The target is a histidine kinase/HSP90-like ATPase domain-containing protein from Chloroflexota: MQTESITIHATDNDILLPTTHLRELLMANHVSEEIIKSCETALADLLKKIVVDAYHNDEQQLITVNISYNGKGVYIETQDEGSPSEIPVHNVIMAKNLLPPESENEVDTQTKTKQSILDEVWYEVDMGKNIWQLVKYL

The starting design is a 77-residue minibinder: DDNYRFIFRKRAIKGGVDLVSQLFDMAGNLLFEIELVYSDGEAILSVYLSEDAPDEVRAQYERVKATYEEAAEILLN

Predicted complex (target, then binder):
Amino acid sequence: MQTESITIHATDNDILLPTTHLRELLMANHVSEEIIKSCETALADLLKKIVVDAYHNDEQQLITVNISYNGKGVYIETQDEGSPSEIPVHNVIMAKNLLPPESENEVDTQTKTKQSILDEVWYEVDMGKNIWQLVKYL
Amino acid sequence: DDNYRFIFRKRAIKGGVDLVSQLFDMAGNLLFEIELVYSDGEAILSVYLSEDAPDEVRAQYERVKATYEEAAEILLN
Repeated sequence: MQTESITIHATDNDILLPTTHLRELLMANHVSEEIIKSCETALADLLKKIVVDAYHNDEQQLITVNISYNGKGVYIETQDEGSPSEIPVHNVIMAKNLLPPESENEVDTQTKTKQSILDEVWYEVDMGKNIWQLVKYL
Repeated sequence: DDNYRFIFRKRAIKGGVDLVSQLFDMAGNLLFEIELVYSDGEAILSVYLSEDAPDEVRAQYERVKATYEEAAEILLN
């Protein structure tokens, strides 16, 4: 299993660091572009949500991103110490793998069905820490 | 209290989705659980709330349950 850990500030510019690293790691392992795009988009959307909803655009705050890859799947975990997220109000798009519950990127650069399919999304609040896990099986 | 452990999981299943939310106290006791399984045009909502849940947990349970009921309506339409 290949595991990478990246800590960033809660800013839009810093979001590109872990998403770019994720793409590079998956490309180096010959993962399909469809899967790479789905994971990259989901991670970017999640990080943007953390910046706004958990940290309220406080750029001094930190987000830790852990990316793991093995032959079975892509595993992405984020950690932050921001405000907890209540359960999102659901809609059909939400039910199709968008978390946090944001309008999907129309995936104008890819099909909606591919972006909306992560195999698992986990969220945990434990001892003041928010933990998100995104799972895509290969 | 702010010493609860909250878990949410969304899992893609054939023809649908499985959503679950759980709240535990710090001793590991389950305080509430809400699960929505939507598959092939059918939605099944399963709920549990501990009889010993404090008022703030009961209030959170009602808010979370309401969002699951809304999600079920959206999926069924």

The site combines a target strand, Asp119 to Asp126, with a short helix around Val89 and nearby loops. The binder's first strand pairs with the target strand through backbone hydrogen bonds, while its helix meets Glu86, Ile87 and Val89. Below, residues numbered above 77 are the target's and the rest are the binder's. All structures and binding outcomes here are computer predictions, not measurements.

## Mutant 1

What does R5F do in the binder's first strand?

It is predicted to be strongly deleterious. Arg5 lies against target Glu124 and forms a salt bridge with it, whereas with phenylalanine the model cannot place the binder reliably. An uncharged ring is probably a poor partner for this acidic spot. The starting design remains the current lead.

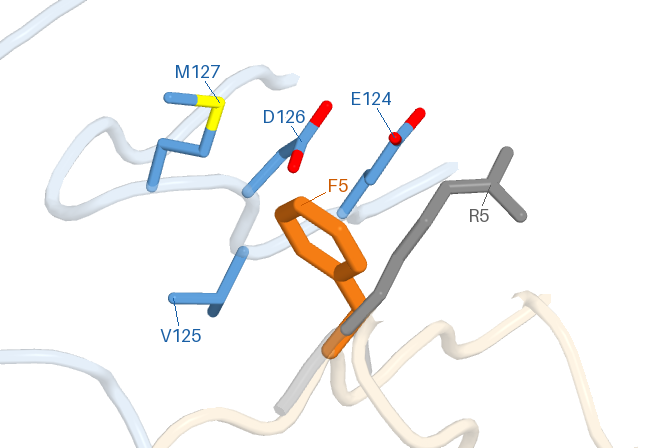
R5F laid onto the earlier pose near target Glu124 and Asp126, with the old side chain gray, the new one orange and target residues blue. In every panel, a dashed line is a polar contact in that particular model; the text follows the consensus of the predictions, so the two can differ.

## Mutant 2

Does K10R, one basic side chain for another, matter?

Yes, the mutant is more likely to bind, by the model. Lys10 rests on target Val121 and pairs with its backbone. Arg10 does the same and also reaches Leu98, so its longer, flat-tipped side chain may fill the space better. K10R is carried forward.

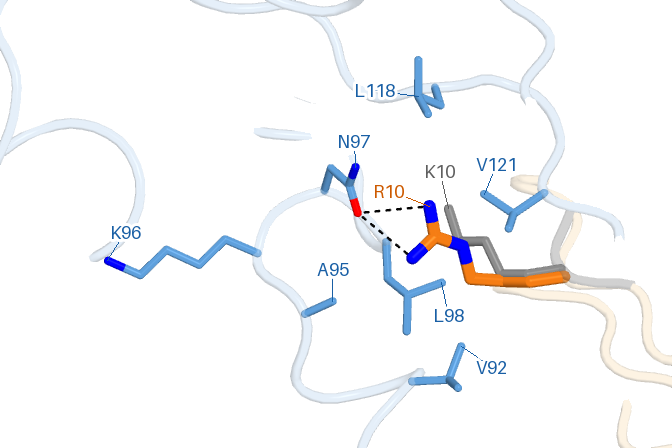
K10R with target Leu98, Leu118 and Val121.

## Mutant 3

How does R11V fare, one position along the strand?

The swap is predicted to be neutral. Arginine and valine both lie against target Glu120, suggesting that this contact needs no positive charge despite the acidic partner. The current lead keeps Arg11.

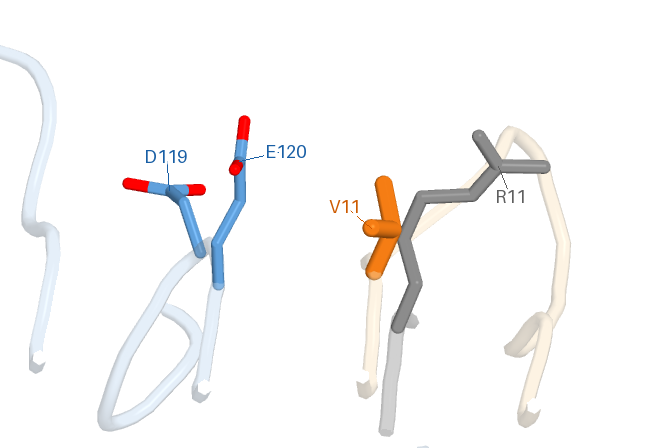
R11V beside target Asp119 and Glu120.

## Mutant 4

What comes of enlarging a small strand residue with A12V?

The model predicts a benefit. Val12 keeps alanine's backbone hydrogen bond to target Asp119 and adds packing against Ile117 and Asp119. Valine favors strands, and its extra methyl groups plausibly improve the fit. Elsewhere, binder Phe6 gains contact with Pro88, Phe8 meets Val89, and Arg10 hydrogen-bonds to the Leu98 backbone. A12V joins the current lead.

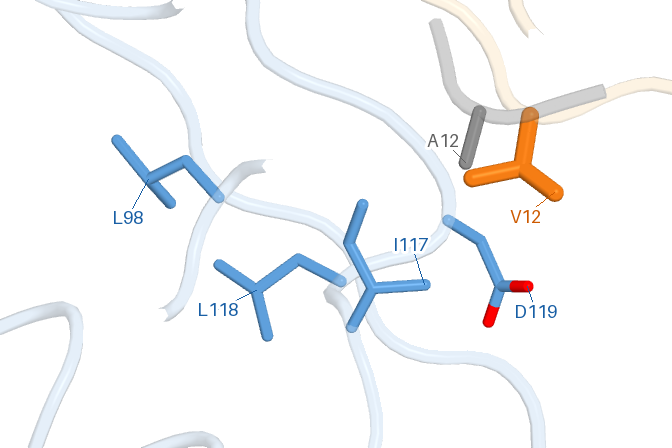
A12V with target Ile117, Leu118 and Asp119.

## Mutant 5

What is the effect of M26R, in a binder loop?

It is predicted to be beneficial. The contacts do not explain why: neither residue touches the target consistently, and packing is lost between binder Phe6 and Pro88 and between Arg10 and Val92. The swap is kept.

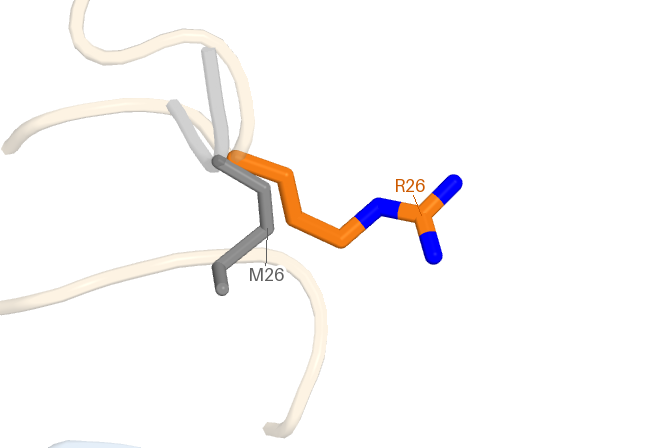
M26R, with no target residue near enough to be drawn.

## Mutant 6

What happens when R10Q removes a charge from the strand?

Binding becomes far less likely, by the model. Arg10 hydrogen-bonds to the backbone of target Leu118 and pairs with Val121. Gln10 instead engages Asn91 and pairs with Tyr123, as the binder shifts and its Val12 leaves Ile117. In this design, arginine may help hold the two strands in register, and it stays.

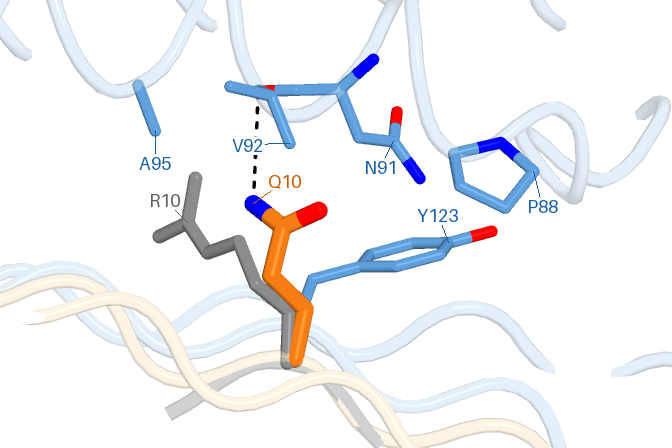
R10Q near target Asn91 and Tyr123, with the old binder laid onto the new pose.

## Mutant 7

Does A71V, in the binder's helix, make a difference?

The prediction is essentially unchanged. Ala71 has no lasting contact with the target, and valine only grazes Val89, probably burying too little surface to matter. The swap is dropped.

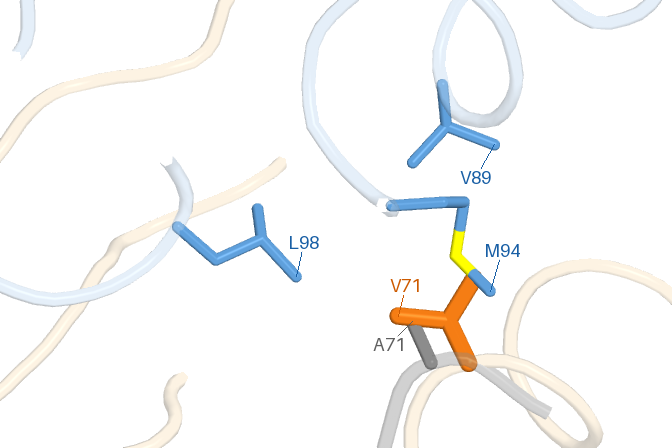
A71V with target Val89, Met94 and Leu98.

## Mutant 8

How does the binder respond to the extra hydroxyl of F6Y?

It is about as likely to bind, by the model. Either strand residue rests on target Tyr123 and pairs with the Val125 backbone. Tyrosine adds packing on Val125, and binder Ile7 settles against Glu124, but the shared aromatic ring seems to suffice. Phe6 stays.

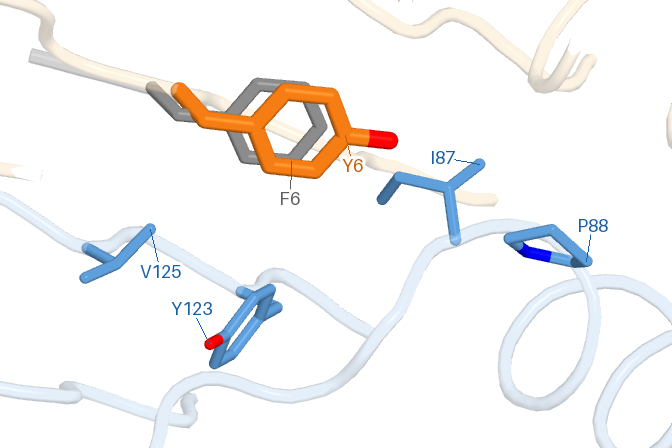
F6Y among target Ile87, Pro88, Tyr123 and Val125.

## Mutant 9

What does I7Y+R9F+V12I+R63N do to the current lead?

The combination is predicted to be highly deleterious. The bulkier strand residues do gain packing: Tyr7 on target Glu124, Phe9 on Glu120 and Ile12 on Leu98. However, Asn63 in the helix loses arginine's salt bridge to Glu86, and the bridge from binder Arg5 to Glu124 also goes. Lost charge pairing may outweigh the added packing, though no single swap can be blamed. None is kept.

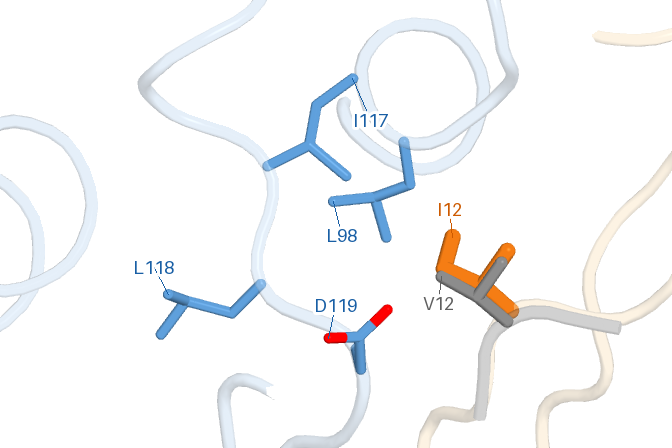
V12I with target Leu98, Ile117 and Asp119.

## Mutant 10

And R9Q+R10H+R63T+Y68N, spread over strand and helix?

By the model, this mutant is much less likely to bind. Gln9 still rests on target Trp122, but His10 touches Leu98 and lacks arginine's hydrogen bond to Leu118. In the helix, Thr63 gives up the Glu86 salt bridge, and Asn68 only brushes Val89, where tyrosine packed. The binder shifts and Val12 leaves Ile117. Shortening several side chains may loosen strand and helix together, and the current lead stands.

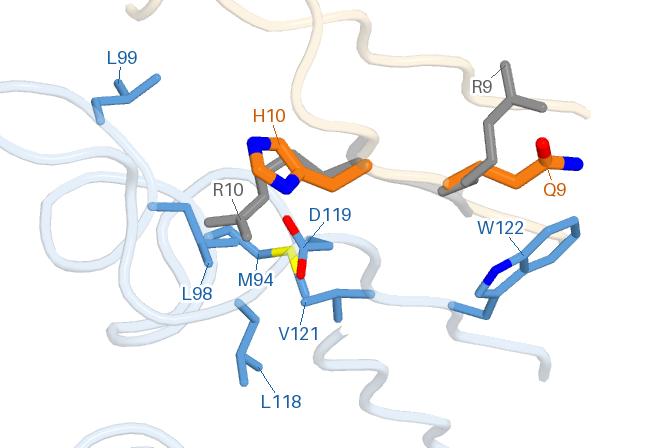
R10H and R9Q near target Leu98, Leu118, Val121 and Trp122.

## Mutant 11

How does I7T+R11V+Q22R+T67S compare?

This set is predicted to be beneficial. Thr7, polar and well suited to strands, packs against target Glu124, which isoleucine only skimmed. Val11 keeps contact with Glu120 without arginine's salt bridge. Ser67 stays on His90 and trades Val89 for Ile87, perhaps letting the helix settle differently. Position 22, in the second strand, has no regular target contact either way, and Arg10 loses its packing on Val121.

R11V alone was neutral earlier, and the other swaps are not tested singly, so the credit belongs to the group. All four enter the current lead.

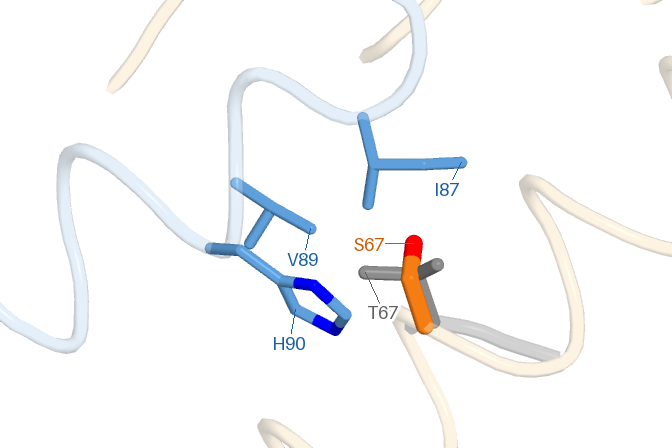
T67S beside target Ile87, Val89 and His90.

## Mutant 12

What follows from R10Q+V12L+A43I+E69D?

The net effect is predicted to be neutral. Gln10 exchanges arginine's contacts with target Val92, Asn97, Leu98 and Leu118 for packing on Asn91, and Leu12 holds Asp119 but loses Ile117. Positions 43 and 69 stay off the interface. Unlike in mutant 6, Gln10 remains paired with Val121, which suggests that strand register matters more than arginine itself. These swaps are not retained.

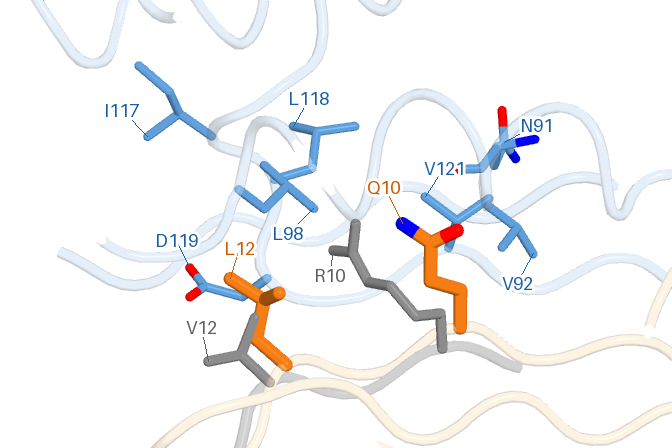
R10Q and V12L with target Asn91, Ile117, Asp119 and Val121.

## Mutant 13

Where does V11Y+L19W+R26A+S67Y leave the design?

It is far less likely to bind, by the model, which finds no dependable placement for it. In the current lead, Arg26 now forms a salt bridge with target Asp126 and touches Met127, and alanine cannot supply that charge. Large rings also replace Val11 at Glu120, Leu19 near Val89 and Leu98, and Ser67 at Ile87 and His90. Crowding, the lost bridge or both could be responsible. The set is discarded.

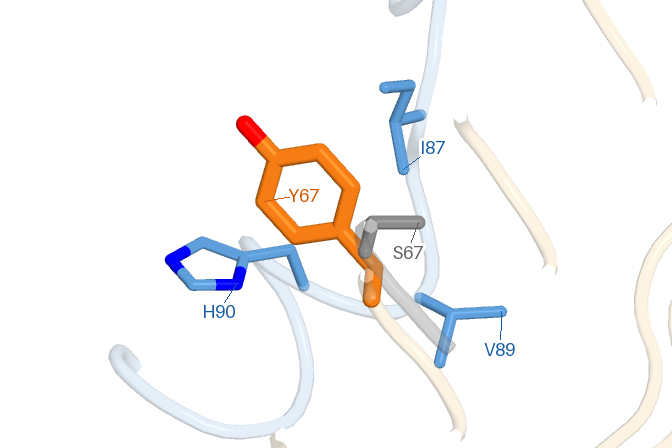
S67Y with target Ile87, Val89 and His90.

## Mutant 14

What about D2S+F6W+L19F+R26K?

A strongly deleterious effect is predicted. In the binder's loops, Ser2 loses target Met127, and Lys26, though still positive, holds neither Asp126 nor Met127. Trp6 lies on Ile87 and Tyr123 but no longer pairs with Val125, while Phe19 just reaches Ala95. The binder moves, taking Arg5 off Asp126 and Phe8 off Pro88 and Val89. This end of the strand pairing appears to fray, though the swaps cannot be judged separately. None is adopted.

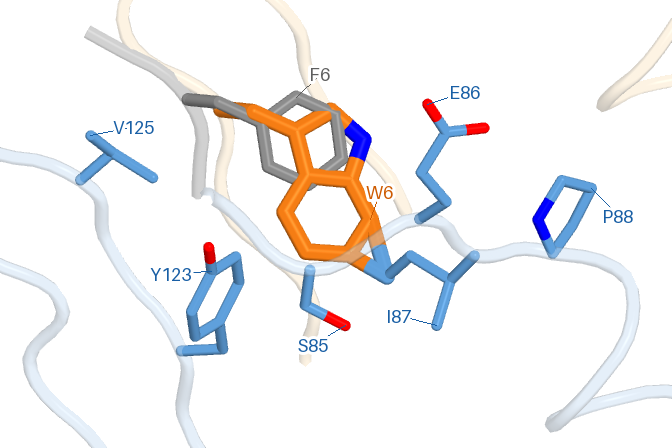
F6W among target Ile87, Pro88, Tyr123 and Val125.

## Mutant 15

What does reversing a charge with R10E do?

The model treats it as neutral. Glu10 abandons arginine's contacts with target Val92, Asn97, Leu98 and Leu118 for packing and a hydrogen bond at Ile93, yet still pairs with Val121. Binder Leu19 gains Val89 and Gln60 gains Glu86, while Val12 loses Ile117 and Tyr68 loses Val89. With the register intact, these changes may cancel. Arg10 stays.

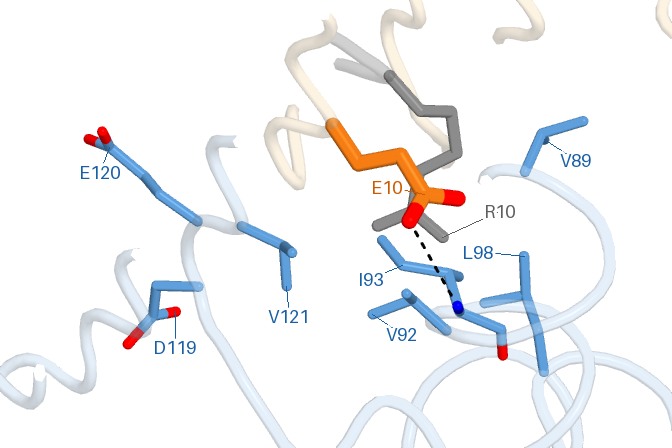
R10E with target Val92, Ile93, Leu98 and Val121.

## Mutant 16

Does shortening a strand side chain with R9N matter?

Predicted binding stays about the same. Asparagine lies against target Trp122 as arginine does, so this contact seems to need neither length nor charge. The current lead keeps Arg9.

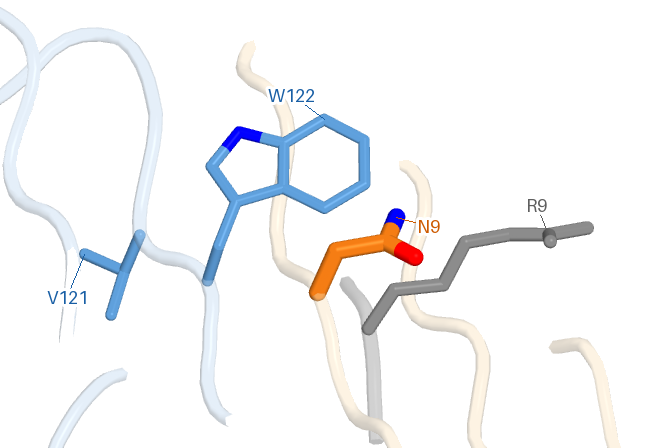
R9N beside target Val121 and Trp122.

## The resulting design

The best design overall is mutant 11, which carries I7T+K10R+R11V+A12V+Q22R+M26R+T67S. Its interface is modelled with confidence, and it is predicted to be far more likely to bind than the start.

Its sequence is: DDNYRFTFRRVVIKGGVDLVSRLFDRAGNLLFEIELVYSDGEAILSVYLSEDAPDEVRAQYERVKASYEEAAEILLN

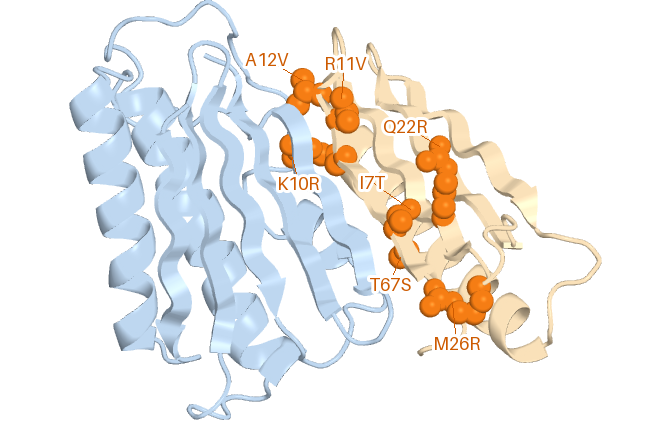
The whole final complex, with the target pale blue, the binder pale orange and side chains that differ from the start as orange spheres.

The predictions favor a binder strand held in register, with positions 6, 8, 10 and 12 pairing with target Val125, Tyr123, Val121 and Asp119. Phenylalanine or tyrosine suits position 6, next to Phe8, which is never varied and covers Pro88, Val89, Val92 and Tyr123. Valine is preferred to alanine at 12. Arginine is preferred to lysine at 10, although glutamine and glutamate are tolerated where the register holds. Positions 9 and 11 need no positive charge.

Around this core, the model favors arginine at 5 and 26, near the acidic Glu124 and Asp126, and a helix lying along target Ile87 to Ile93, with a small residue at 67 and tyrosine at 68. It disfavors phenylalanine at 5 and changes that displace the paired strand. On the weaker evidence of combined swaps, it also argues against removing Arg63 or Arg26, placing tryptophan at 6, or putting large rings at 19 and 67.